Interviewer: The target is a DUF3783 domain-containing protein from Lachnospiraceae: MSKNDGEIVLLFGFEEQQLKAVQMVLYLQQITGRCVAKQAYGMPLKLLAAKEEPLCLAPSDMRELDGQMIVFAGLSGEKLERTLALLRANPACGKIPYKAVLTQTNQEWNAYALLDELKREHAAMHGRTGD

The starting binder is a nanobody: QVQLVESGGGLVQPGGSLRLSCAASGFTIGIGIVGWYRQAPGKQRELVARFFFGVIANYADSVKGRFTISGDNAKNTVYLQMNSLKPEDTAVYYCNAGEGYLIDLDEEYYYWGQGTQVTVSS

Here is the predicted structure of the unmutated complex.
Amino acid sequence: MSKNDGEIVLLFGFEEQQLKAVQMVLYLQQITGRCVAKQAYGMPLKLLAAKEEPLCLAPSDMRELDGQMIVFAGLSGEKLERTLALLRANPACGKIPYKAVLTQTNQEWNAYALLDELKREHAAMHGRTGD
Amino acid sequence: QVQLVESGGGLVQPGGSLRLSCAASGFTIGIGIVGWYRQAPGKQRELVARFFFGVIANYADSVKGRFTISGDNAKNTVYLQMNSLKPEDTAVYYCNAGEGYLIDLDEEYYYWGQGTQVTVSS
Repeated sequence: MSKNDGEIVLLFGFEEQQLKAVQMVLYLQQITGRCVAKQAYGMPLKLLAAKEEPLCLAPSDMRELDGQMIVFAGLSGEKLERTLALLRANPACGKIPYKAVLTQTNQEWNAYALLDELKREHAAMHGRTGD
Repeated sequence: QVQLVESGGGLVQPGGSLRLSCAASGFTIGIGIVGWYRQAPGKQRELVARFFFGVIANYADSVKGRFTISGDNAKNTVYLQMNSLKPEDTAVYYCNAGEGYLIDLDEEYYYWGQGTQVTVSS
């Protein structure tokens, strides 16, 4: 038995069929997928990715996210690359343009801040390819 | 102005070692994603190793156990240590890199170096 401790993938803004498809990919890779409730979008990402899920958090902000996001925590490079490939290969997973790895810096941010940054980066990079 | 410069290629005998460097200017290489690729004559370019945020590494099966990717943030440089080299490792080696937290982008969105030749021959 060799499940790596702390392999957690945070899922933001997914519903029904898409969520089921993404969770199935994660399940088959033996990765814990956590669907983050909007009451928790204001929490630091490190708390959402903790080995034990946070207890008893009072909602402080009920805003929706403007988009979907996946955050990968604790995966090996091989498992990360394999999971990304499986997500791309499954049409039921759909397009998920905003994906990130939890880092020492961004783990202190909340979901709103990370998604805003990913959108900024996505727009900047796609603007460059119009050359 | 963003630039990536590979160095450290050369001619080496089978079983030998080389260390490739990918030095970045105009952005911080250690807070992004770096890939090493190689292209042999008549073959498609292939991923050799990828380094996420200076911490997470993945390797192609053909090089696992022989190649190691590492970084030096003070020099804004990523290295590919290549040991136990084989004639099959002969190729032009390229690095590409992107700064930021966004992953899973197509290769065209990253910056590319011009490549460095590695030749493994008796």

Where do they meet?

Designer: At a largely helical site. Numbering runs sequentially along each chain, without an antibody scheme. The binder's CDR2 loop lies against the target helix carrying Leu80 and Glu81. CDR3 sets its Ile103 beside the target strand from Lys99 to Val101 and follows the helix from Glu117 to Thr129. All structures and outcomes here are computed predictions, not measurements.

Interviewer: Is valine 55 to arginine bad news for binding?

Designer: No, good news: predicted binding rises. Neither residue at this CDR2 position holds a steady contact, so the benefit may be indirect. Target Arg88 gains a hydrogen bond to binder Asp104's backbone and a salt bridge with binder Asp106. This mutant becomes the parent, the design that further substitutions are made on and compared with.

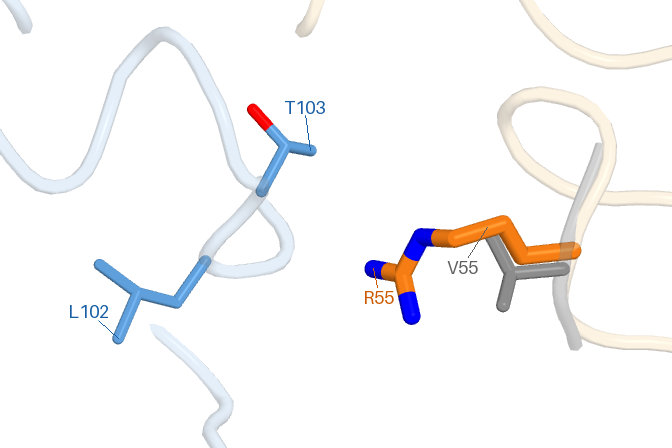
Valine 55 to arginine near target Leu102 and Thr103, with the old side chain gray, the new one orange and target residues blue. Dashes in these pictures mark polar contacts in a single prediction; only those that persist from model to model count as bonds in the text.

Interviewer: Is a mutant with arginine 50 to proline, aspartate 104 to serine, glutamate 108 to arginine and tyrosine 110 to arginine worth synthesizing?

Designer: No, it is predicted to bind far worse, with no reliable placement on the target. The parent's Arg50 forms a salt bridge with target Glu81, and its Asp104 with Arg88 and Lys99, while the other two positions only graze the surface. Losing those charge pairs may hurt, but the four effects can't be separated.

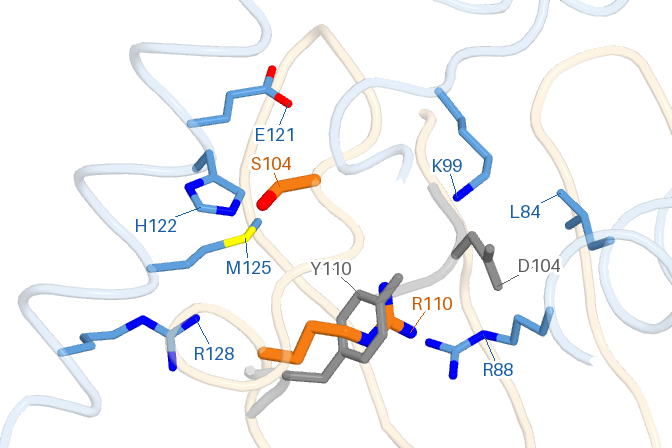
Aspartate 104 to serine and tyrosine 110 to arginine, laid onto the parent's pose, with target Arg88, Lys99 and Arg128.

Interviewer: If I introduce glycine 100 to arginine and tyrosine 101 to phenylalanine, does binding go down?

Designer: Yes, predicted binding drops steeply, and no dependable complex emerges. In the parent's CDR3, Gly100 brushes target Glu121, while Tyr101 rests on Thr103, Asn106, Trp109 and Glu117. Perhaps the loop needs glycine's small size and flexibility, or perhaps the tyrosine hydroxyl matters.

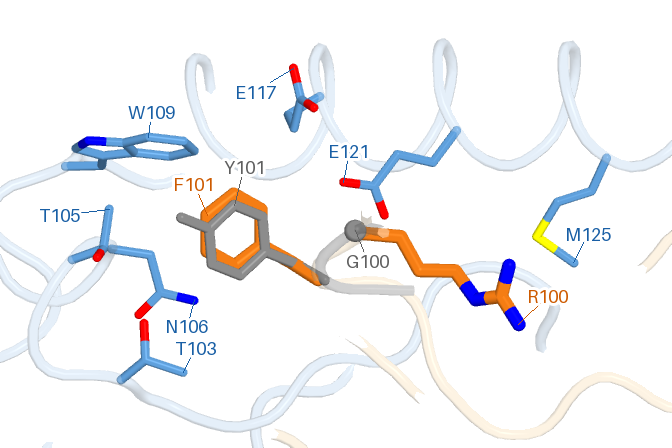
Glycine 100 to arginine and tyrosine 101 to phenylalanine, with target Trp109, Glu117 and Glu121.

Interviewer: Tell me plainly whether tyrosine 101 to phenylalanine alone helps or harms.

Designer: Neither, really, in the prediction. Phenylalanine keeps the ring's contacts and the backbone hydrogen bond to target Glu121, and also touches Thr105. The hydroxyl looks dispensable, which points to Arg100 as the previous mutant's problem. The parent keeps Tyr101.

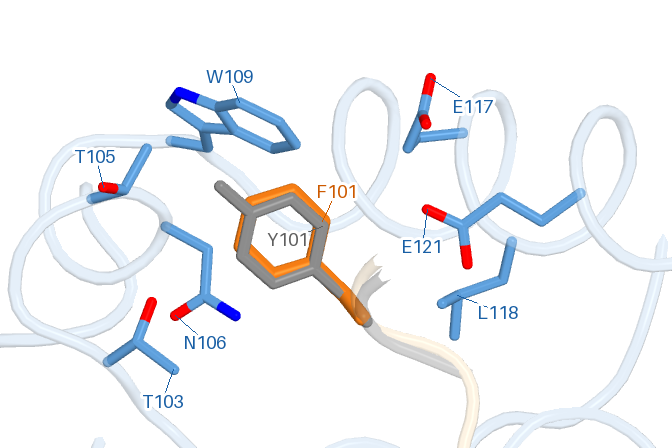
Tyrosine 101 to phenylalanine, with target Thr103, Thr105, Asn106 and Trp109.

Interviewer: Is leucine 102 to isoleucine with tyrosine 110 to glutamine something I'd regret ordering?

Designer: Probably; modelled binding gets far worse. The binder's Leu102, in CDR3, nestles against target Tyr98, Leu118, Glu121 and His122. Isoleucine loses Tyr98, and glutamine gives up a faint contact with target Arg128. Binder Arg50 and Asn58 also lose some packing, so branching nearer the backbone may shift the whole fit, though neither substitution is isolated.

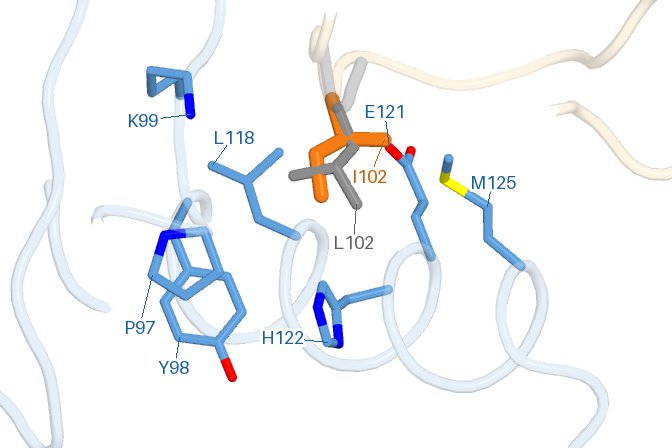
Leucine 102 to isoleucine, with target Tyr98, Leu118, Glu121 and His122.

Interviewer: Does aspartate 104 to leucine weaken or strengthen binding?

Designer: It greatly weakens predicted binding, and the binder's position becomes uncertain. Asp104 lies against target Leu84 and pairs with the positive Arg88 and Lys99. Leucine is similarly branched but uncharged, so the negative charge is probably what this spot needs.

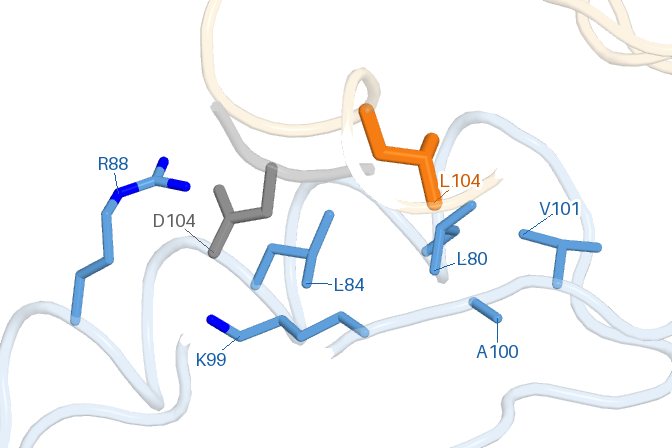
Aspartate 104 to leucine, with target Leu84, Arg88 and Lys99.

Interviewer: Is arginine 55 to valine with glutamate 99 to alanine bad news?

Designer: Yes, computed binding suffers badly, with no trustworthy arrangement of the chains. Restoring valine undoes the earlier gain, which may account for some of it. Binder Glu99 only skims target Glu121 and Met125, so its contacts explain little.

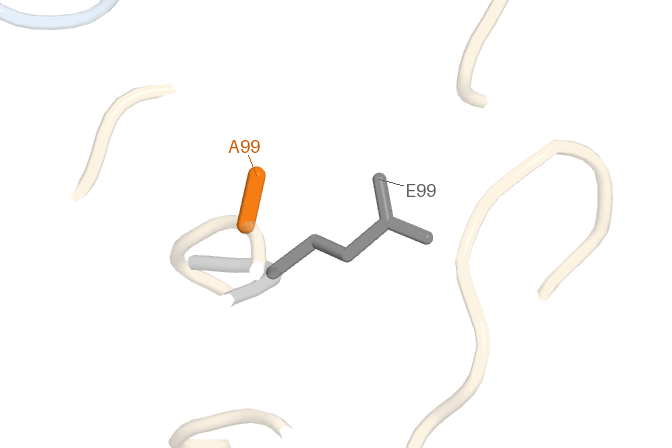
Glutamate 99 to alanine, with no target residue close enough to draw.

Interviewer: Would you synthesize arginine 50 to threonine, arginine 55 to asparagine, leucine 102 to phenylalanine and tyrosine 111 to isoleucine together?

Designer: No, that mutant is expected to bind far worse, and its placement is unreliable. It removes the charge that pairs with target Glu81 and the tyrosine that hydrogen-bonds to target Arg128, and a ring may crowd Leu102's space. Any of the four could contribute.

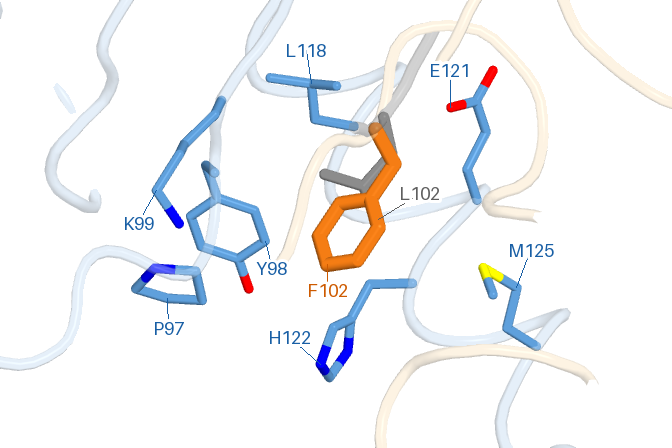
Leucine 102 to phenylalanine, with target Tyr98, Leu118 and His122.

Interviewer: With phenylalanine 52 to tryptophan and tyrosine 111 to phenylalanine, does binding go down?

Designer: No, it goes up in the prediction. The larger ring in CDR2 keeps target Leu80 and Glu81 and reaches Gly77, where the lack of a side chain presumably leaves room. Phe111 still leans on target Arg128, without the hydrogen bond. Binder Arg55 now bonds to the backbone of the target's Leu102, while the two added links to Arg88 disappear. Neither substitution can take sole credit, and both join Arg55 in the new parent.

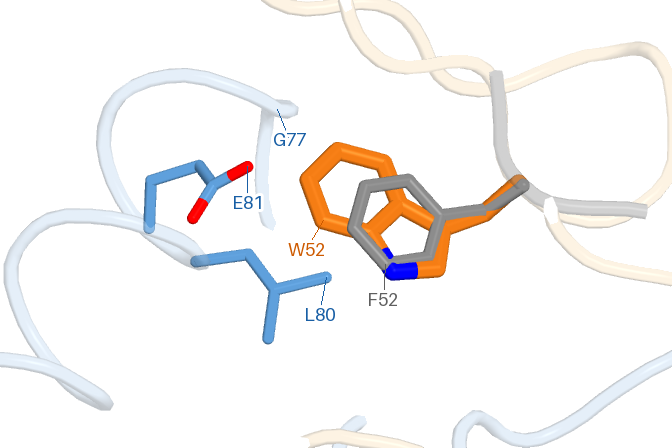
Phenylalanine 52 to tryptophan, with target Gly77, Leu80 and Glu81.

Interviewer: Do arginine 50 to tyrosine, leucine 102 to valine, aspartate 104 to isoleucine and tyrosine 109 to phenylalanine help or harm?

Designer: Together they harm predicted binding severely, leaving no credible complex. The salt bridges from binder positions 50 and 104 are again impossible. The parent's Tyr109 lies along target Met125, His126 and Thr129, with hydrogen bonds to His126 and Asp131 that phenylalanine can't make. Losing Asp104 might be enough, judging by the leucine mutant.

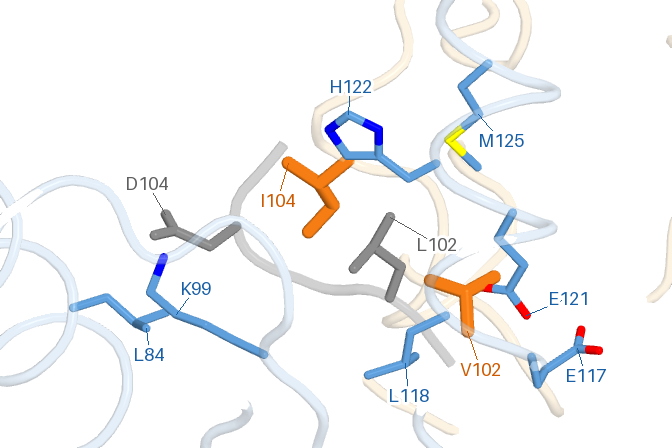
Leucine 102 to valine and aspartate 104 to isoleucine, laid onto the parent's pose, with target Leu84, Lys99 and Glu121.

Interviewer: Would I regret ordering arginine 50 to methionine, arginine 55 to serine, tyrosine 109 to leucine and tyrosine 110 to aspartate?

Designer: Probably; computed binding is much poorer. None of the new residues keeps a stable hold on the target, so Arg50's salt bridge, Arg55's hydrogen bond and Tyr109's packing all go. Binder Asp104 now meets target Met125 and His126, suggesting that CDR3 sits differently.

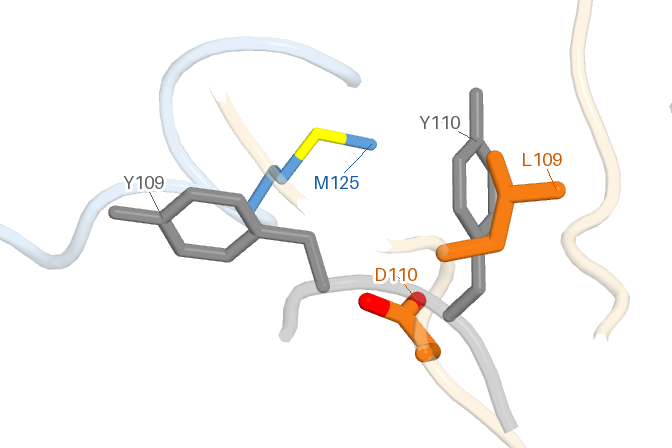
Tyrosine 109 to leucine and tyrosine 110 to aspartate near target Met125, with the parent laid onto the mutant's pose.

Interviewer: Does glycine 100 to lysine with tyrosine 109 to methionine weaken or strengthen binding?

Designer: It sharply weakens modelled binding. Methionine touches target His122 and His126 but loses Met125, Thr129 and the tyrosine's hydrogen bonds. Lys100's backbone bonds to target Glu121, yet binder Glu99 comes close to that same glutamate, where like charges should repel. Either substitution could be responsible.

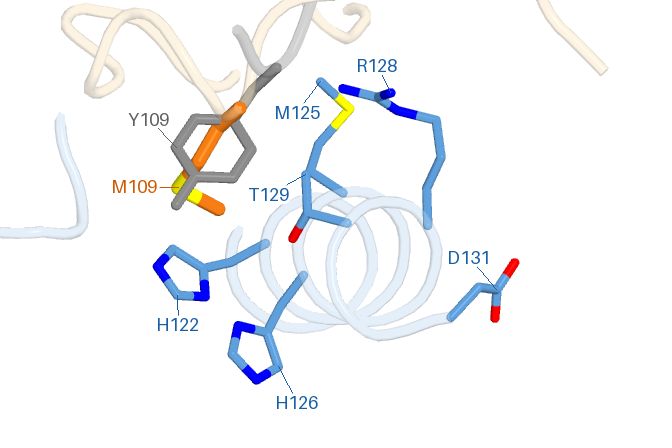
Tyrosine 109 to methionine, with target His122, Met125, His126 and Thr129.

Interviewer: Is phenylalanine 53 to tryptophan with phenylalanine 111 to tyrosine bad news?

Designer: Yes, predicted binding suffers heavily. Phe53, in CDR2, sits on target Val101 and Thr103, whereas tryptophan hardly reaches Thr103, and binder Arg55 loses its hydrogen bond. Tyr111 still rests on target Arg128 and was present in earlier parents, so a poor fit of the bulkier ring at 53 is the likelier cause.

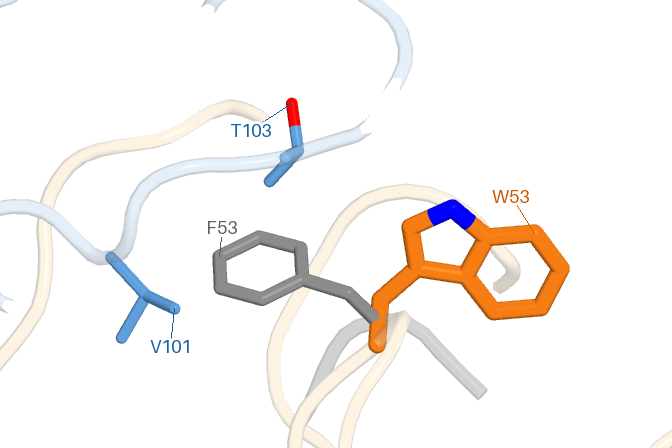
Phenylalanine 53 to tryptophan, with target Val101 and Thr103.

Interviewer: Is tryptophan 52 to histidine worth making for tighter binding?

Designer: No, it is predicted to bind far worse. Histidine keeps target Leu80 and hydrogen-bonds to Glu81, but no longer packs against Gly77 or Glu81. Binder Arg55 and Asn58 lose contacts too. The smaller, more polar ring probably covers this helix too poorly for a hydrogen bond to compensate.

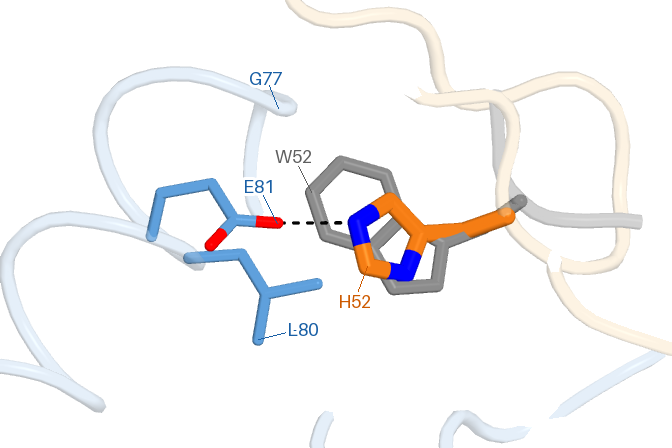
Tryptophan 52 to histidine, with target Gly77, Leu80 and Glu81.

Interviewer: If I introduce isoleucine 31 to glycine, tryptophan 52 to tyrosine, phenylalanine 53 to tyrosine and leucine 102 to serine, does binding go down?

Designer: No, predicted binding goes up, and all four are kept. Tyr52 hydrogen-bonds to target Glu81 while packing against both it and Leu80. Ser102 trades leucine's packing for a side-chain hydrogen bond to target Glu121, keeping the backbone one. Tyr53 retains only target Thr103, position 31 in CDR1 has no lasting contact either way, and binder Tyr109 loses target His126. The new bonds to the glutamates may outweigh those losses, but no substitution is isolated.

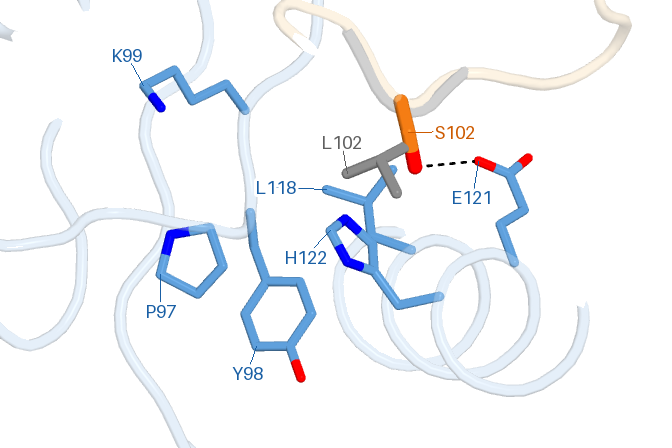
Leucine 102 to serine, with target Tyr98, Leu118, Glu121 and His122.

Interviewer: Which design comes out best overall?

Designer: That one, which is predicted to bind far better than the start. It carries Gly31, Tyr52, Tyr53, Arg55, Ser102 and Phe111: QVQLVESGGGLVQPGGSLRLSCAASGFTIGGGIVGWYRQAPGKQRELVARFYYGRIANYADSVKGRFTISGDNAKNTVYLQMNSLKPEDTAVYYCNAGEGYSIDLDEEYYFWGQGTQVTVSS

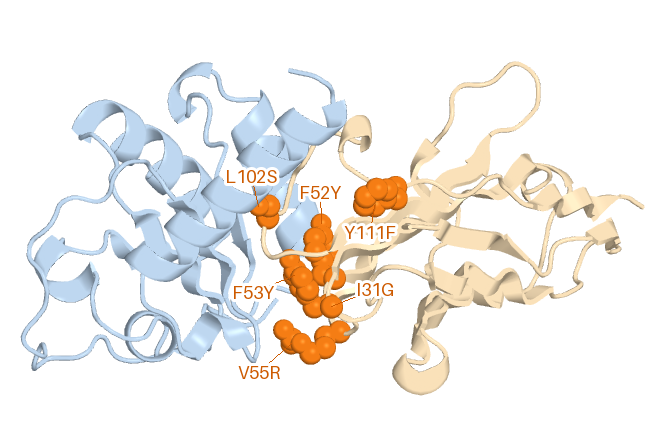
The final complex, with the target pale blue, the binder pale orange and side chains that differ from the start as orange spheres.

Interviewer: So what does this target want from a binder?

Designer: The predictions favor matched charges around a hydrophobic anchor. Binder Ile103, never varied, contacts target Phe72, Leu84 and Val101 and pairs backbone to backbone with Lys99. The best-supported charge is binder Asp104, facing target Arg88 and Lys99. Binder Arg50 and Lys64 pair with target Glu81 and Glu78, though neither is tested alone, and arginine is favored over valine at 55.

They also favor aromatic rings at binder positions 52, 53, 101, 109 and 111, with the hydroxyl optional at 101. At 102, leucine works, as does serine alongside its companion substitutions. They argue against histidine at 52 and removing the charge at 104. Less certainly, because these came in combinations, they disfavor tryptophan at 53, long basic side chains in place of Gly100, and replacing Arg50, Tyr109 or Tyr110.